# Nanobody variants against a HicA toxin

The target is a bacterial addiction module toxin of the HicA family.

Target sequence: MPRLRRLSAREILRILRVFGFSVVATRGSHAKLKRKIEGGPPQILTVPLHRELAPGTVQAIYRQALRFVSEEELRPHFYGPD

Starting nanobody, numbered sequentially along the chain: QVQLVESGGGLVQPGGSLRLSCAASGFTFSRYVMNWVRQPPGKGLEWVSAISSKGKTRYYADSVEGRFTIIRDNDKKMVYLQMTSLKTEDTAVYYCARVRPYSPSDSEPPNAPEGQGTQVTVSS

Structure prediction before any mutation:
């Protein structure tokens, strides 16, 4: 069974960048990420910037990103090989 | 052996156009999101564009939106970058990159270049 990777906020930002999300604002301990799409509203994600992220937090970021990135493309970045 | 071979760069005047090509081999091309990244003189790598594995969605950096178009052909295992309205700040070495799954044993970013790149120079 694939296991959720232990990812830092920096690593998550690197992952999301390759799908076109960039940081447009920092509000407290959270980054607001935005991706422009053709023919639709911009897509917004929020990522906590703590040095260490609990597994539940990483999973919540993953679920948030699944609104915009297919699971086939996103899963290998968040879950290890099985 | 994974190979990405970029071509189509050259010297153009501001306002000009170029089409970059990227020939891919050695991996299941249709499974990967593809990026274009660039390295301006004396600077680090800058993300330019992305295209989904099936080619249905395309994304661009703000600085190139409306001027550049990313295209892929999964049958020919090719990625293209159609550039128009070129500016001097577009001068860079351009790389195509496959987006690899994150690996903690690999310190490189998921879109690290794997080819030699192609030089684009925009100069009056």
């Amino acid at each position: 069974m694939p296991r959720l990777r232990r990812l830092s906020a920096r690593e998550i930002l690197r992952i999301l960048r390759v799908f076109g999300f960039s940081v447009v604002a920092t509000r407290g301990s959270h980054a607001k990420l935005k991706r422009k799409i053709e023919g639709g509203p911009p897509q917004i994600l929020t990522v906590p910037l703590h040095r260490e992220l609990a597994p539940g937090t990483v999973q919540a970021i993953y679920r948030q990103a699944l609104r915009f990135v297919s699971e086939e493309e996103l899963r290998p970045h968040f879950y290890g090989p099985d | 052996q994974v190979q990405l071979v970029e071509s189509g760069g050259g010297l153009v005047q501001p306002g000009g156009s170029l089409r970059l090509s990227c020939a891919a081999s050695g991996f299941t091309f249709s499974r990967y999101v593809m990026n274009w990244v660039r390295q301006p003189p004396g600077k680090g790598l800058e993300w330019v564009s992305a295209i989904s594995s099936k080619g249905k969605t395309r994304y661009y950096a703000d600085s190139v939106e409306g001027r550049f178009t990313i295209i892929r052909d999964n049958d020919k295992k090719m990625v293209y970058l159609q550039m128009t309205s070129l500016k001097t700040e577009d001068t860079a070495v351009y790389y195509c990159a496959r987006v690899r799954p994150y690996s903690p044993s690999d310190s490189e970013p998921p879109n690290a270049p794997e080819g030699q790149g192609t030089q684009v120079t925009v100069s009056s």

All structures and outcomes here come from computational prediction, and none has been confirmed by experiment.

Round 1. T57S, in the nanobody's second binding loop (CDR2), is far superior by the score and is kept. Neither threonine nor serine touches the target consistently. Elsewhere, binder N35 gains packing against target V18, while binder Y59 loses it against target I37. These small shifts do not explain so large a gain.

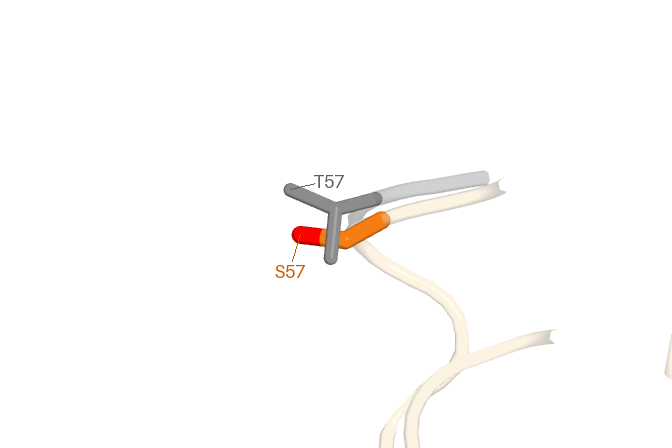
T57S, with the old side chain gray and the new one orange; target residues, blue in close-ups, are too distant to appear. Throughout, dashed lines are the polar contacts of just the one model drawn; the description keeps to bonds found in a majority of the models.

Round 2. V33A, in CDR1, is predicted to destabilize the complex greatly relative to the best design so far. The valine rests against target F19 and E73, and with alanine the nanobody cannot be placed reliably. The two lost methyl groups probably fill space that this surface needs filled.

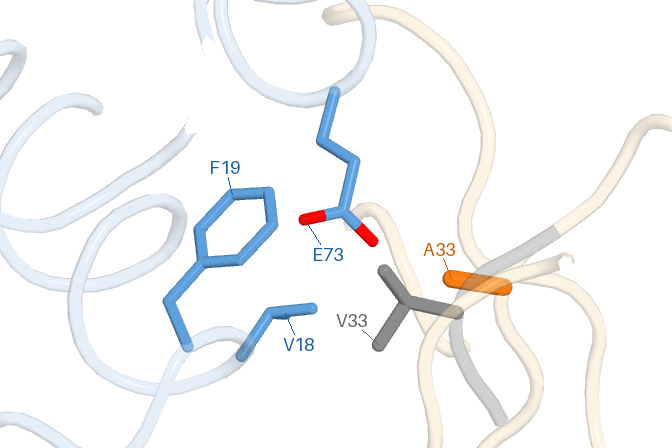
V33A beside target V18, F19 and E73.

Round 3. Pairing V33A with R100K in CDR3 is far inferior by the score. Binder R100 only grazes target H77, and lysine keeps its charge, but no dependable binding arrangement emerges. Shortening V33 is already damaging alone, so this round says little about the lysine.

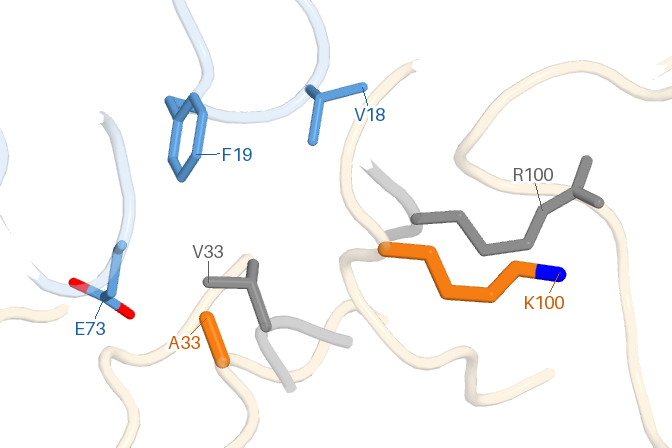
V33A and R100K with target V18, F19 and E73.

Round 4. Y102F and N111S, both in CDR3, are predicted to destabilize the complex severely. Binder Y102 packs against target L7, E11 and I15, hydrogen-bonds to E11, and bonds through its backbone to target R5 and H77. Binder N111 lies against target V18. Removing the tyrosine hydroxyl and shortening the asparagine leaves the docking uncertain, and either change could be responsible.

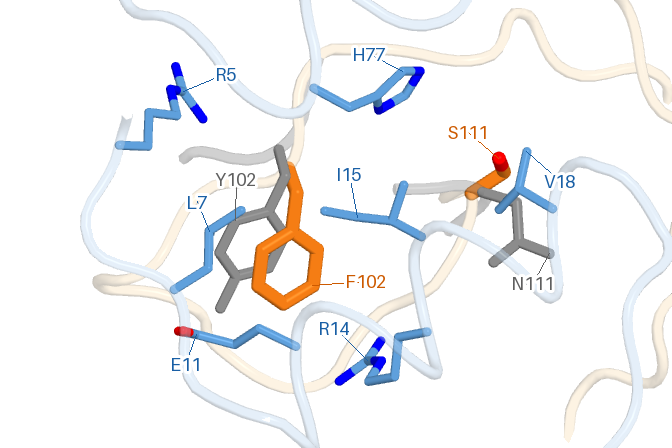
Y102F and N111S with target residues including R5, E11, I15, V18 and H77.

Round 5. By the score, S53K in CDR2 is far inferior. The serine hydrogen-bonds to target E73 through both backbone and side chain. Lysine might seem a natural partner for that glutamate, yet the variant has no reliable placement. The site probably favors a short hydrogen-bonding group over a long, charged one.

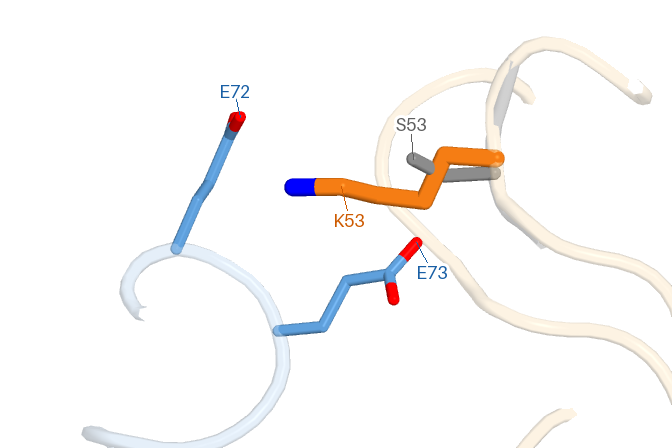
S53K, overlaid on the earlier pose, near target E72 and E73.

Round 6. N35Y, at the end of CDR1, and Y59H, on the strand leaving CDR2, together prove far inferior by the score. Binder N35 touches target V18 and hydrogen-bonds to its backbone, while binder Y59 packs and hydrogen-bonds with target R35. The new interface is too uncertain to read. A tyrosine ring may crowd V18, but the two changes cannot be separated.

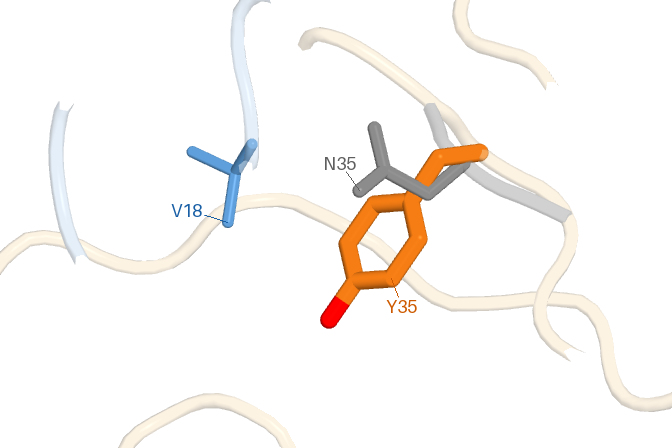
N35Y, overlaid on the earlier pose, beside target V18.

Round 7. Y59M with S107R in CDR3 is predicted to stabilize the complex, and both join T57S in the best design so far. Methionine trades the tyrosine's contacts with target R35 for nonpolar packing against target I37. Binder S107 only brushes target R14, and its replacement finds no lasting partner. Binder R58 gains packing and a backbone-to-backbone hydrogen bond with target E38, and binder S53 gains packing against target E73, although binder D62 loses its salt bridge to target K36. Flexible methionine may let its strand settle closer, but neither change is tested alone.

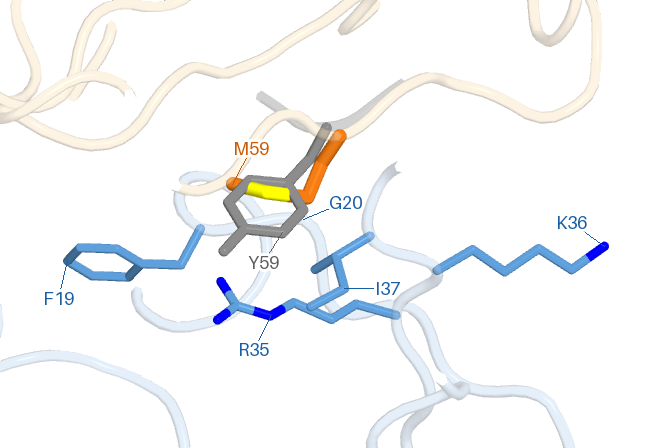
Y59M among target F19, G20, R35, K36 and I37.

Round 8. A large destabilization is predicted for M59I with R100G. The original residues meet target I37 and, faintly, H77, whereas the variant yields no trustworthy contacts. Branched isoleucine may fit poorly where methionine reaches, or glycine may loosen CDR3.

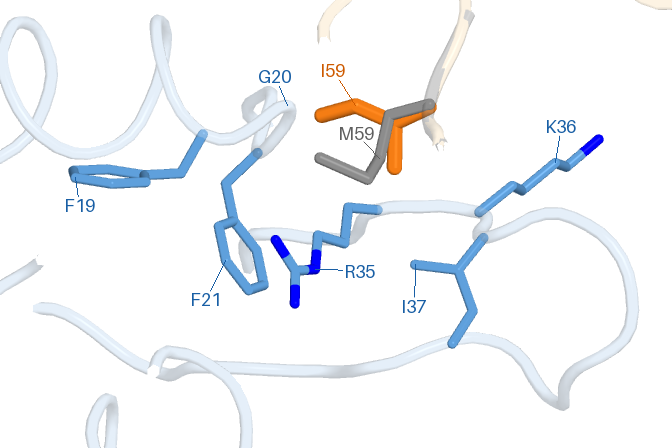
M59I, overlaid on the earlier pose, with target residues including F19, R35 and I37.

Round 9. R31S in CDR1, combined with R100Y, is far inferior by the score. Binder R31 forms a salt bridge with target E72, which serine cannot supply, while R100 has only its marginal contact with target H77. The variant's position on the target is unresolved. Losing the charge pair may matter, but so may the change at binder position 100.

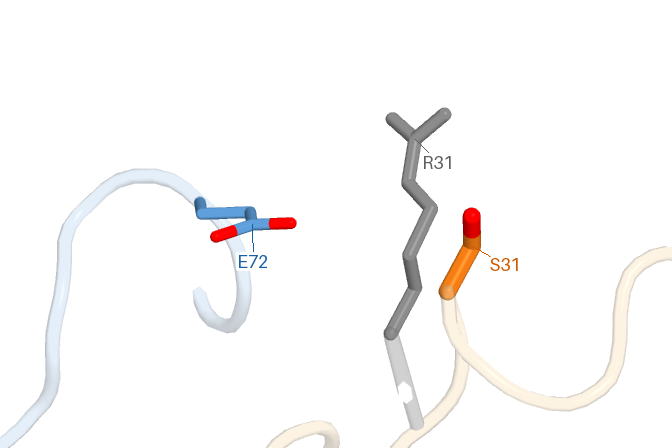
R31S beside target E72.

Round 10. E108G in CDR3 is about level by the score and is not carried forward. The glutamate has no consistent partner, and glycine merely skims target R14. Binder D62 regains its salt bridge with target K36, while binder Y102 loses a hydrogen bond that it now makes to target R14 in the best design so far. These shifts may offset each other.

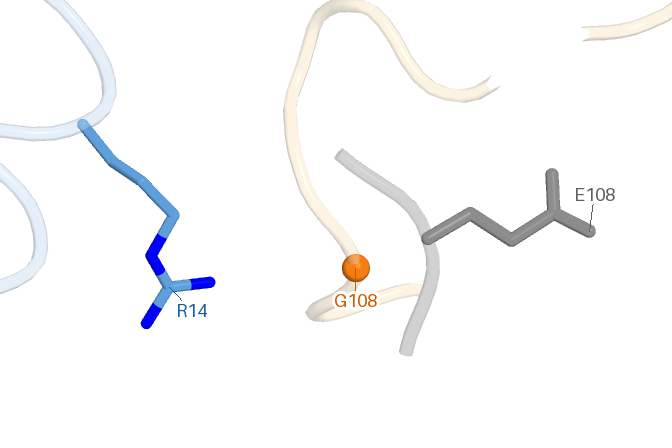
E108G near target R14.

Round 11. M59Y with P110L in CDR3 is inferior by the score. Tyrosine recovers its contacts with target R35 while also touching I37, and leucine reaches target I15 as well as the V18 that proline covers. Binder D62 pairs with target K36 again, and binder Y102 packs against target H77. However, the contacts that binder S53 and R58 gained in round 7 disappear, suggesting that a close fit at target E38 and E73 outweighs these additions.

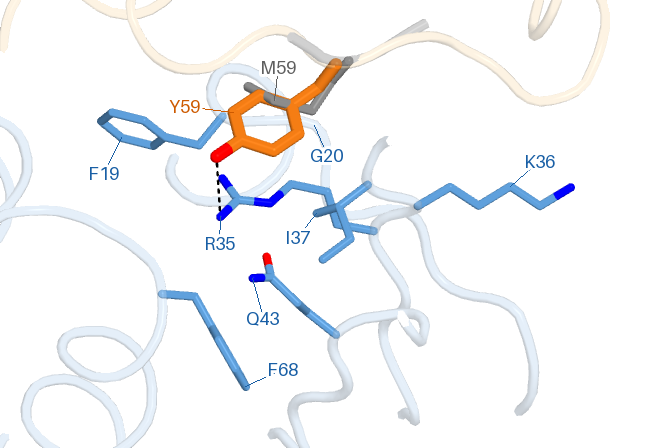
M59Y with target residues including R35, K36 and I37.

Round 12. R100N alone is predicted to destabilize the complex sharply. Although the arginine scarcely reaches target H77, asparagine leaves the nanobody without a convincing orientation. Direct contacts do not account for this; R100 may instead support the shape of CDR3. Its loss could also be enough to explain rounds 8 and 9.

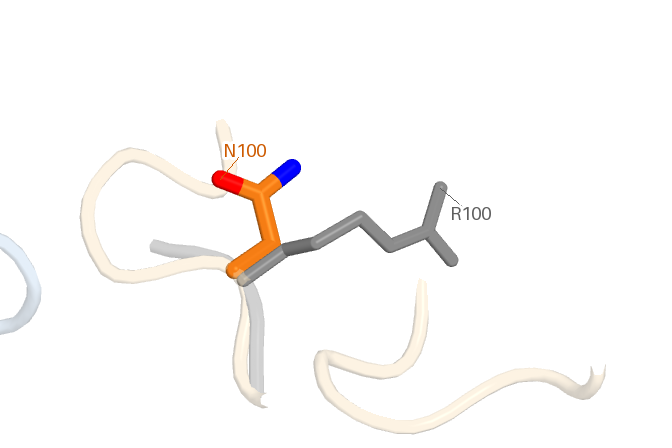
R100N, overlaid on the earlier pose, with no target residue near enough to draw.

Round 13. S53R with V99I in CDR3 comes out far inferior by the score. Arginine adds packing and a salt bridge with target E72 and keeps the packing and backbone bond to E73, but the serine's side-chain hydrogen bond is gone. Isoleucine touches target V18 as valine does, while binder P110 loses that contact and binder Y102 loses its bond to target R14. Taken with round 5, this suggests that position 53 suits a small residue, though V99I may contribute.

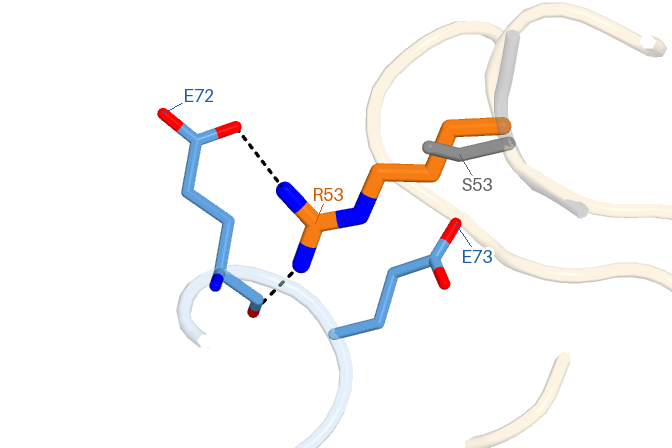
S53R beside target E72 and E73.

Round 14. P101E and P104N, both in CDR3, are predicted to be strongly destabilizing. Binder P101 sits against target P76, and binder P104 lightly meets target R5 and E11. No clear binding mode remains. Removing both prolines may make the loop too flexible, or the new glutamate may be repelled by target E72 and E73.

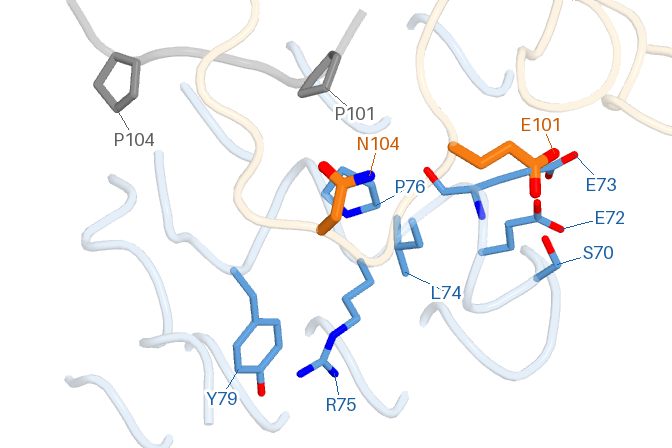
P101E and P104N, overlaid on the earlier pose, with target residues including E72, E73 and P76.

Round 15. M59D is far inferior by the score. Methionine lies against target I37, and with aspartate the complex cannot be modelled with confidence. A short, charged side chain is probably costly to strip of water beside this nonpolar partner.

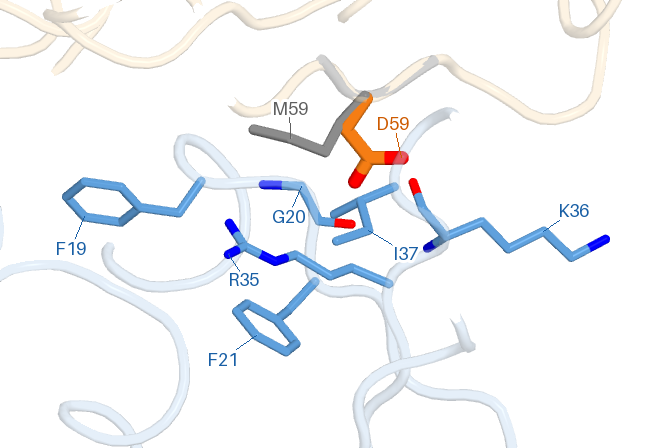
M59D, overlaid on the earlier pose, with target residues including F19, R35 and I37.

Round 16. Y102N with P104S is superior by the score, and both changes are kept. The tyrosine's packing against target E11 and I15 and its hydrogen bonds to target R5, R14 and H77 vanish, as does the proline's faint contact with target E11. Both new residues only graze target R5, while binder P101 gains packing against target H77. The contacts alone do not explain the improvement; the loop may simply sit more comfortably.

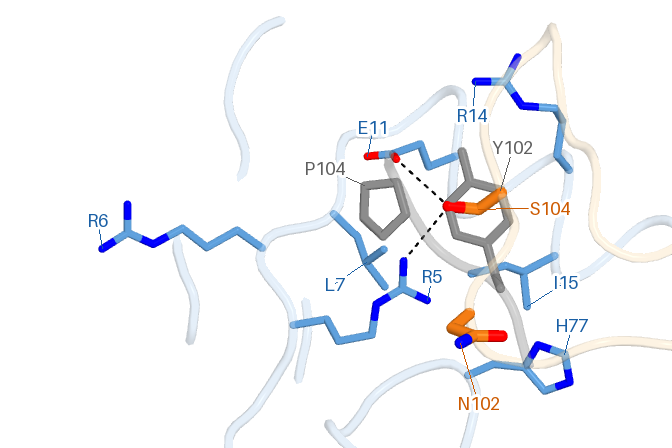
Y102N and P104S with target residues including R5, E11, R14, I15 and H77.

The best design overall comes from round 16 and carries T57S, Y59M, Y102N, P104S and S107R. It is far superior to the start by the score, and its interface is predicted with confidence.

Final sequence: QVQLVESGGGLVQPGGSLRLSCAASGFTFSRYVMNWVRQPPGKGLEWVSAISSKGKSRMYADSVEGRFTIIRDNDKKMVYLQMTSLKTEDTAVYYCARVRPNSSSDREPPNAPEGQGTQVTVSS

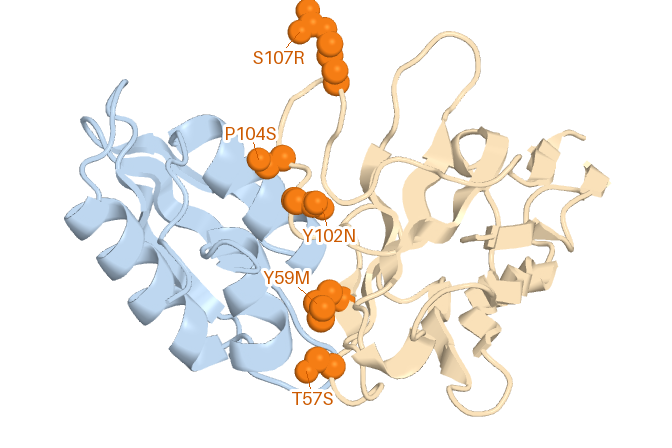
The final complex, with the target pale blue, the binder pale orange and side chains that differ from the start as orange spheres.

The predictions favor a binder that covers the target's helical patch from R14 to F19 with mostly nonpolar side chains. Binder V33 meets target F19, binder W47 meets target R17 and G20, and binder N35, V99, P110 and N111 surround target V18, with N35 also bonding to its backbone. Along the other contacted helix, they favor a small hydrogen-bonding serine at binder position 53 for target E73, and proline at 101 for target P76 and H77. At the target's loop, the preferred design sets flexible, nonpolar M59 against target I37 and R58 against target E38. Further salt bridges join binder E65 to target K36 and binder D106 to target R14.

Within the binder, the predictions also favor serine at 57 and arginine at 100 despite their scant contact, and they do not require an aromatic ring at 102 when serine occupies 104. They argue against shrinking V33, putting a long positive side chain at 53, placing aspartate at 59 or replacing R100.